# Substitutions in a minibinder against an HPF/RaiA family protein

The target is an HPF/RaiA family ribosome-associated protein from Alteromonadaceae.

Target sequence: MDYNITESDFSLSPHQTDIIDTRMGLSLSRFANLIAKCDLTFTNNTQQEPDLPVKCKIHILLHAGHEIEIEDHARELELCFSQAVARAKRSIERHLKHHRGPRLGSSMTTRT

Starting binder: SEEEALEEAIRQYSQLIQMVAEQYREAEEEGNEDAMEDLKNLARKKVRAHRRFVRALRRYRNQ

The predicted pose of the binder on its target:
Amino acid sequence: MDYNITESDFSLSPHQTDIIDTRMGLSLSRFANLIAKCDLTFTNNTQQEPDLPVKCKIHILLHAGHEIEIEDHARELELCFSQAVARAKRSIERHLKHHRGPRLGSSMTTRT
Amino acid sequence: SEEEALEEAIRQYSQLIQMVAEQYREAEEEGNEDAMEDLKNLARKKVRAHRRFVRALRRYRNQ
């Protein structure tokens, strides 16, 4: 599953890269043909959230033009990413359900 | 050619990873934690191999 780490405040160890690669493979690889772009951002959020210093953002652009953006916070990078990718998976799944429903013609799913 | 061989290996490993992920999802639905752990370890190995092929292709194209 192709993805880009567009920004990272943290140096990623080989172990952390393996975790990210594996989670992307297990969670999102079946959507690889639908995903035009997948960008990951890891931010040190200590100043804003001292108890949850890691922020993870996953930005997904689907070929149909629909965009999904997930942001999560945690104490550790691996947990933050694991939570974020699970939510990204569910967001894609929800988008696919809406494509079968009476709302054909909508290219975006809004979460707010 | 070497480029074509690397491109084919990348495609084959991408398909293999998708097959493993499907089996992992099935194991998850069944609550089969032993199978989930085995499939996670298999996915890790395949994803590492896929990444090495991707890097090798980038090196080939950049020479």

All structures and binding effects here are inferred by computation rather than observed in experiments.

## Trial 1: A21I/K40Q

Relative to the starting design, A21I/K40Q greatly weakens the predicted association with the target. The binder's Ala21 (helix 1) and Lys40 (helix 2) both rest against target Leu26, and the variant has no reliable placement. A branched isoleucine may crowd that spot, but its effect can't be separated from that of the glutamine.

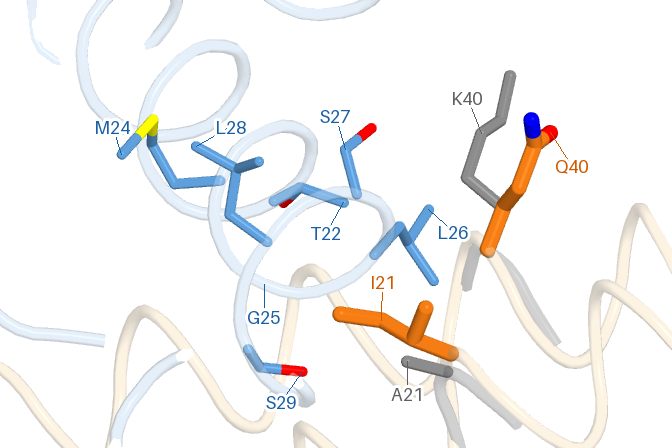
A21I/K40Q laid onto the starting pose near target Gly25 and Leu26, with old side chains gray, new ones orange and target residues blue. Throughout, dashed lines are the polar contacts of just the one model drawn; only those that persist from model to model count as bonds in the text.

## Trial 2: A21R

According to the prediction, A21R makes the binder much worse at holding the target. This substitution alone is enough to leave the pose uncertain. My reading is that alanine's methyl group fits snugly against target Leu26, where a long, charged arginine has too little room.

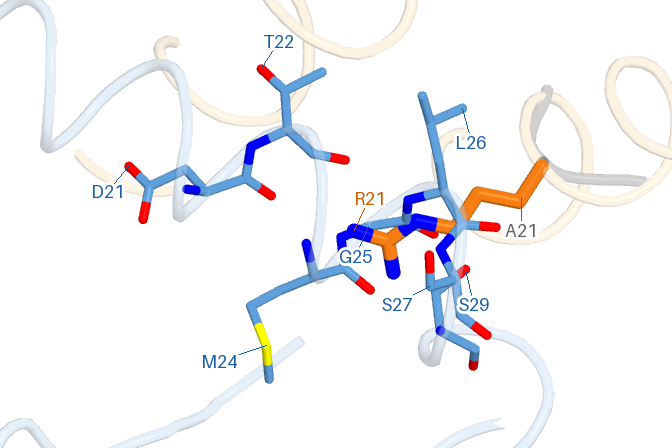
A21R laid onto the starting pose near target Gly25, Leu26 and Ser29.

## Trial 3: I17E/A43Y

Variant I17E/A43Y behaves in the model as a badly compromised binder. In the starting design, binder Ile17 lies over target Gly25 and binder Ala43 meets target Leu26. No dependable complex emerges after the change. Burying a charge against the glycine could be costly, as could forcing a ring into an alanine's space.

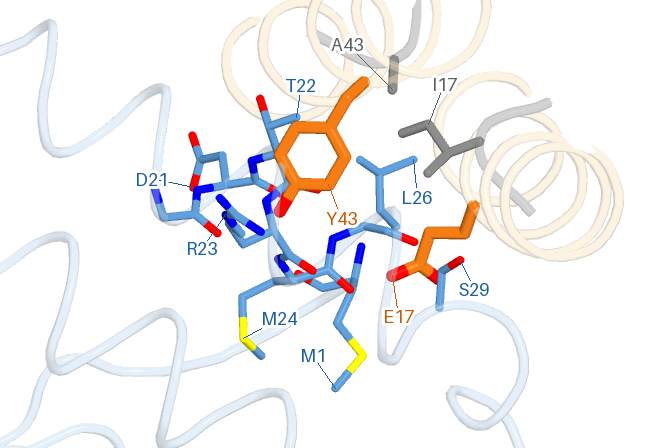
I17E/A43Y laid onto the starting pose near target Thr22, Gly25 and Leu26.

## Trial 4: V47R/R51H

For predicted binding to the target, V47R/R51H is harmful. On binder helix 2, Val47 and Arg51 both lean on target Asp21, and Arg51 forms salt bridges with target Asp18 and Asp21. The variant's position is unresolved. Histidine is shorter and mostly neutral, so it probably can't keep those bridges, and an arginine at 47 apparently doesn't compensate.

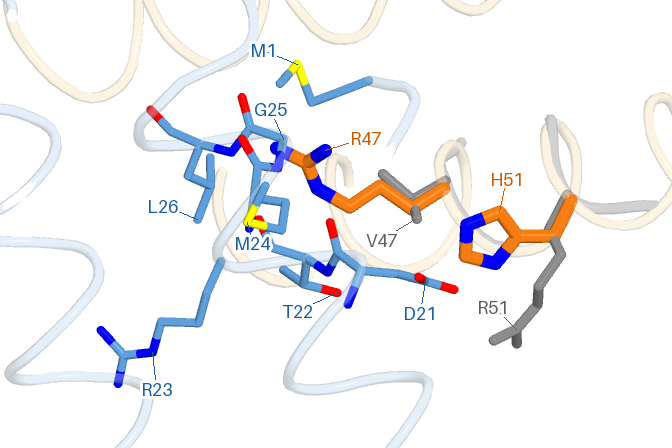
V47R/R51H laid onto the starting pose near target Asp21 and Thr22.

## Trial 5: I17A/R25N

I'd call I17A/R25N a big loser for predicted binding. The model can't settle on a pose. Binder Arg25 sits near target Arg30, so removing its charge ought to ease repulsion. That makes me suspect the shrinking of binder Ile17, which would leave less to cover target Gly25, although neither substitution is tested alone.

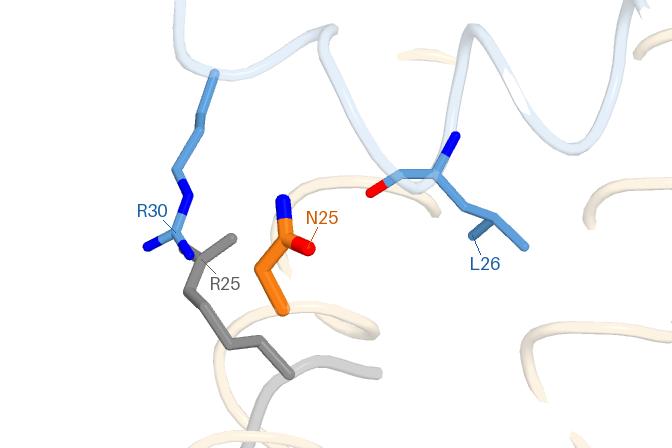
R25N with target Leu26 and Arg30.

## Trial 6: R25E

Relative to the starting design, R25E strengthens the predicted association. Where binder Arg25 faced the like charge of target Arg30, Glu25 makes salt bridges with both Arg30 and the target's Lys89. Target Glu93 is also close, but turning a repulsion into attraction seems to outweigh that. This variant becomes the current lead.

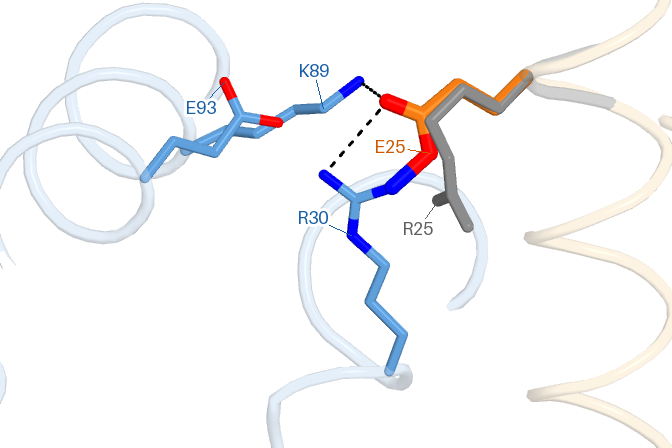
R25E with target Arg30, Lys89 and Glu93, the old binder laid onto the new pose.

## Trial 7: Y24L/R44Y

According to the prediction, Y24L/R44Y makes the binder worse at holding the target than the current lead. Binder Tyr24 sits against target Leu26, while binder Arg44 only grazes target Thr22. The variant gives no trustworthy pose. Leucine may cover Leu26 less well than the broad ring does, though the new tyrosine at 44 could also be responsible.

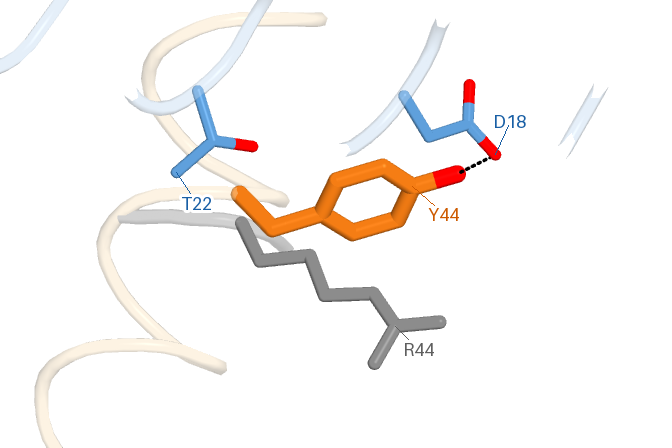
R44Y with target Asp18 and Thr22.

## Trial 8: S14L/F53Y

Variant S14L/F53Y behaves in the model as a greatly improved binder. On binder helix 1, Ser14 had no lasting contact, whereas Leu14 reaches target Ala32. Binder position 53 makes no consistent contact as either phenylalanine or tyrosine. The added hydrophobic packing is the likelier explanation, but the gain belongs to the pair, and both go into the current lead.

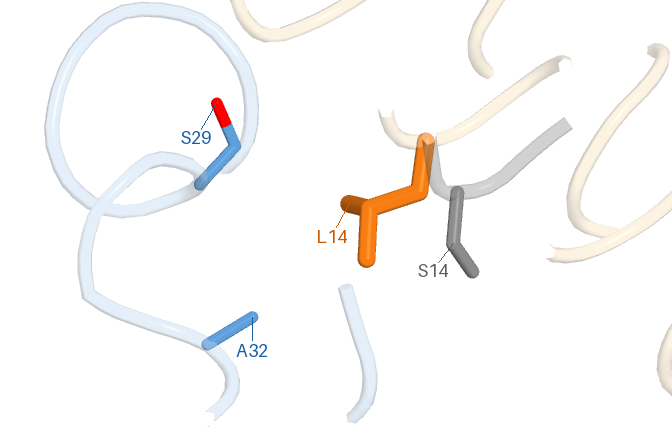
S14L with target Ser29 and Ala32.

## Trial 9: A5R/I17V

For predicted binding, A5R/I17V is beneficial. Binder Val17 covers target Gly25 as isoleucine did, and binder position 5 has no regular partner before or after. Elsewhere, binder Arg51 gains a hydrogen bond to the backbone of target Met1. The smaller valine might let the helices settle differently, but the contacts don't really explain the gain. Both substitutions are carried forward.

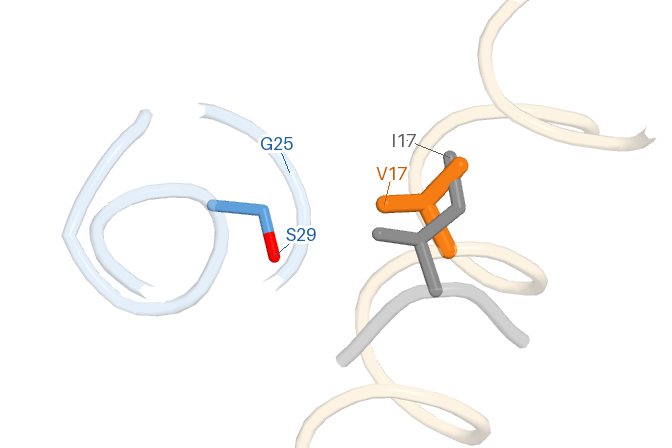
I17V with target Gly25 and Ser29.

## Trial 10: L14T/V17N

I'd call L14T/V17N a heavy loser against the current lead in predicted binding. Binder Leu14 and Val17 provide nonpolar contacts to target Ala32 and Gly25, and with both replaced the docking becomes unreliable. Polar side chains presumably give up water here and get little in return.

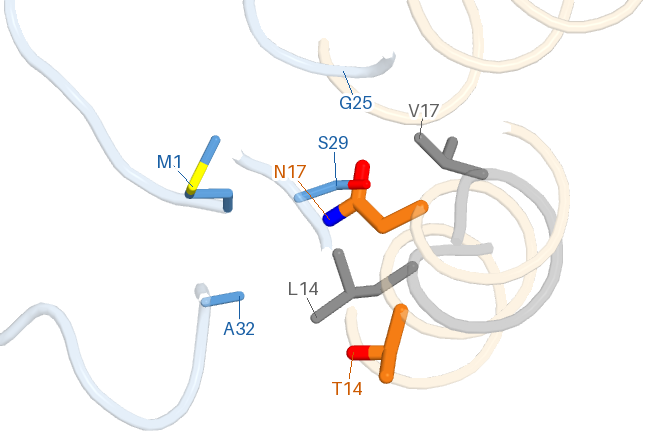
L14T/V17N laid onto the current lead's pose near target Gly25, Ser29 and Ala32.

## Trial 11: A21R/H50N

Relative to the current lead, A21R/H50N weakens the predicted association, and the binder adopts a different pose. Binder position 21 trades its contact with target Leu26 for a salt bridge to target Glu76. Binder His50 lay against target Met1 and hydrogen-bonded to its backbone, whereas Asn50 bonds to target Thr22. These new polar contacts don't appear to repay the loss of the original fit.

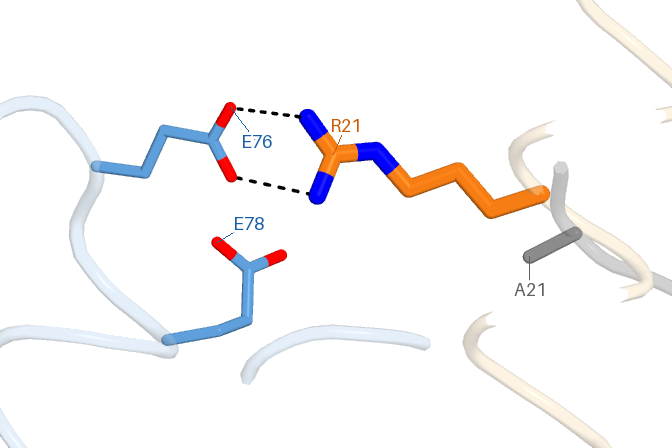
A21R with target Glu76 and Glu78, the old binder laid onto the new pose.

## Trial 12: A21R

According to the prediction, A21R on its own makes the current lead much worse at holding the target. As in trial 2, no convincing pose remains. The substitutions adopted since then apparently create no room for arginine beside target Leu26.

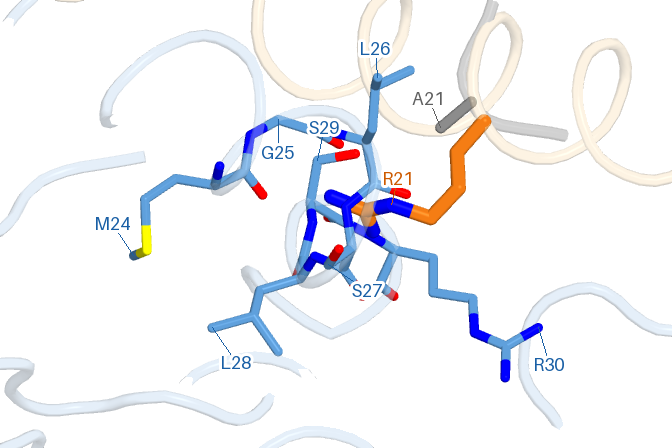
A21R laid onto the current lead's pose near target Gly25, Leu26 and Ser29.

## Trial 13: A21R/A43V

Variant A21R/A43V behaves in the model as a severely compromised binder. Both binder alanines touch target Leu26, one from each helix, and enlarging them leaves the binding mode undefined. Since A21R does comparable damage alone, this says little about the valine.

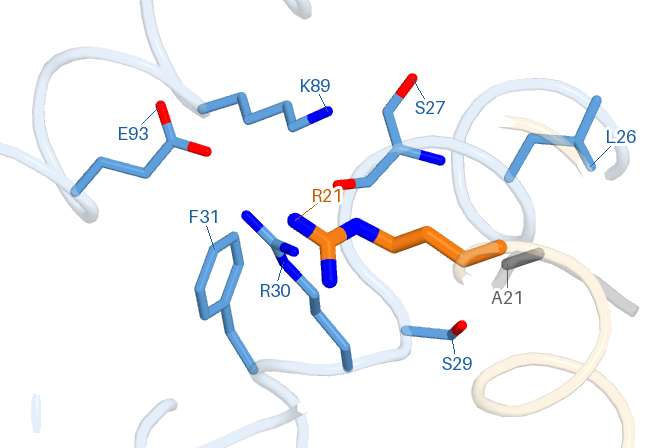
A21R laid onto the current lead's pose near target Leu26, Ser29 and Arg30.

## Trial 14: K40A/H50N

For predicted binding, K40A/H50N is very harmful. Binder position 40 only brushes target Thr22 and Leu26, whether lysine or alanine. Binder Asn50 keeps the hydrogen bond to the backbone of target Met1 but lacks histidine's packing there. Binder Arg51 also loses its bond to Met1, and binder Val47 comes off Thr22. I suspect the ring helps seat helix 2, though K40A may contribute.

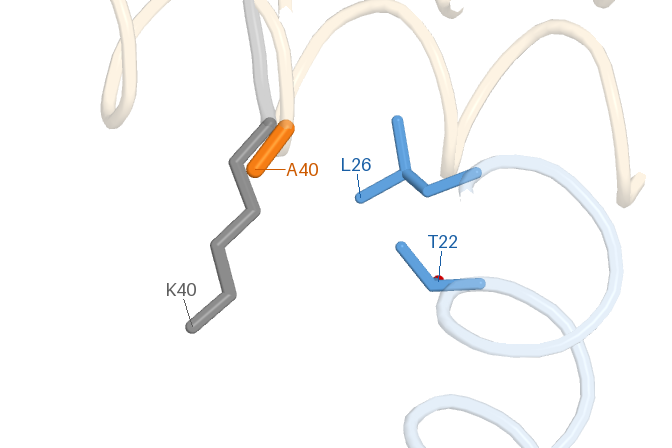
K40A with target Thr22 and Leu26.

## Trial 15: A21R/K40A

I'd call A21R/K40A a major loser for predicted binding. The model finds no credible arrangement on the target. Trimming binder Lys40, which is only lightly engaged, doesn't seem to relieve the crowding expected from an arginine beside target Leu26.

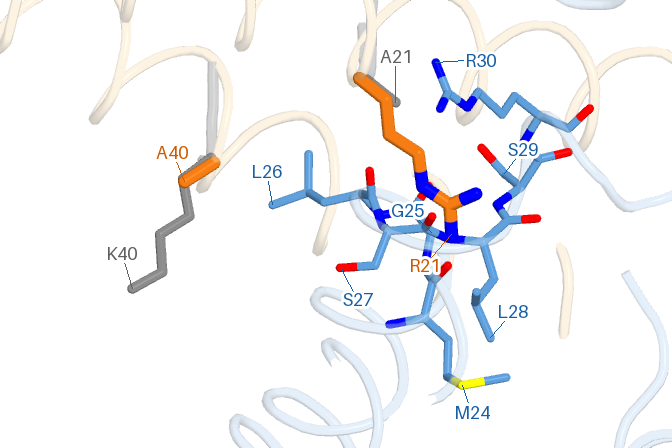
A21R/K40A laid onto the current lead's pose near target Gly25, Leu26 and Ser29.

## Trial 16: Q23K/A43V

Relative to the current lead, Q23K/A43V sharply weakens the predicted association. Binder position 23 has no stable contact either way, but Val43 meets target Thr22 where Ala43 met target Leu26.

Other contacts shift too. Binder Val20 picks up Leu26, and binder Val47 exchanges Thr22 for target Asp18. Binder Leu14 leaves target Ala32, and binder Gln18 loses its hydrogen bond to the backbone of target Ser29. The extra bulk at 43 plausibly pushes the interface out of register, although the lysine isn't ruled out.

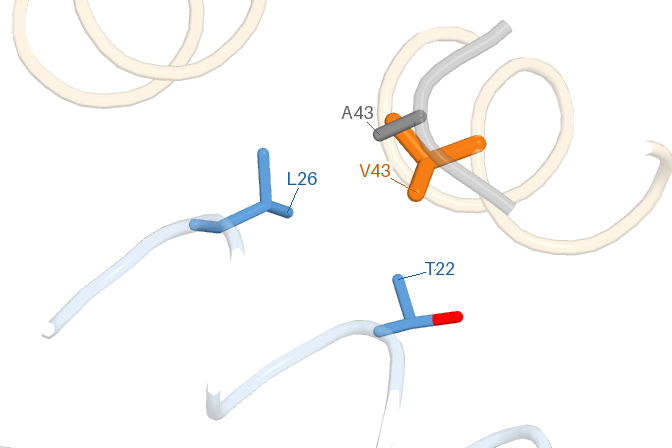
A43V with target Thr22 and Leu26.

## Trial 17: Q18W/V47T

According to the prediction, Q18W/V47T makes the binder far worse at holding the target. Binder Gln18 sits against target Ser29 and hydrogen-bonds to its backbone, while binder Val47 rests on target Asp21 and Thr22. The variant can't be placed with confidence. Tryptophan is probably too bulky to reproduce that bond, and threonine puts a hydroxyl into a packing contact, so either could be the cause.

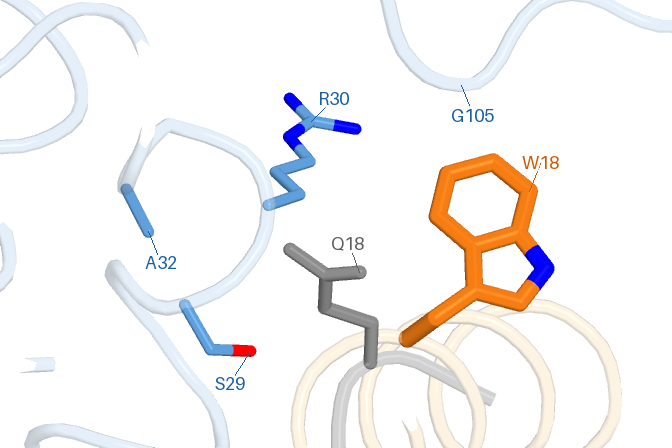
Q18W laid onto the current lead's pose near target Ser29, Arg30 and Ala32.

## The final design

The best design is the one from trial 9, carrying A5R/S14L/I17V/R25E/F53Y. It is predicted to bind far better than the starting design, with a confidently modelled interface.

Final binder: SEEERLEEAIRQYLQLVQMVAEQYEEAEEEGNEDAMEDLKNLARKKVRAHRRYVRALRRYRNQ

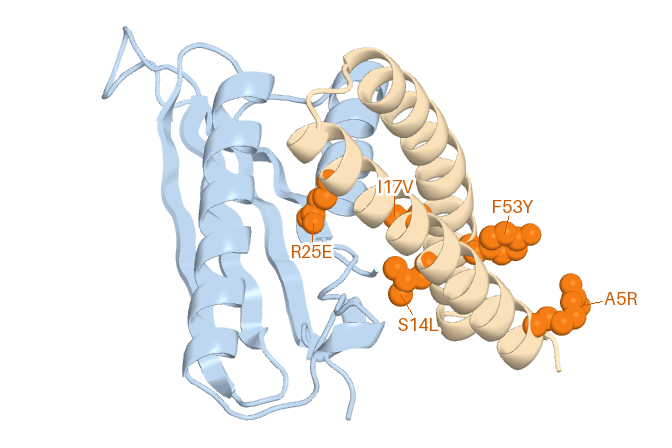
The whole final complex, with the target pale blue, the binder pale orange and side chains that differ from the start as orange spheres.

## What this target wants from a binder

Around target Leu26, the predictions favor small side chains at binder positions 21 and 43, with Tyr24 alongside. Further along helix 1, they favor nonpolar residues, Leu14 against target Ala32 and Val17 over target Gly25, plus Gln18 to bond with the backbone of target Ser29.

The favored charges complement the target locally. Binder Glu25 pairs with target Arg30 and Lys89, and is the only gain traced to a single substitution. On helix 2, binder Arg48, Arg51 and Arg58 pair with target Asp18, Asp21 and Asp2, respectively. Binder Val47 packs against target Asp21 and Thr22, while binder His50, Arg51, Val54 and Arg58 hold the target's N-terminal Met1 to Tyr3 through packing and backbone hydrogen bonds.

The clearest things to avoid are arginine at binder position 21 and a positive charge facing target Arg30. The predictions also disfavor bulk at 43, polar residues at 14, 17 and 47, and replacing Gln18, Tyr24, His50 or Arg51, though that evidence comes from paired substitutions and is less certain.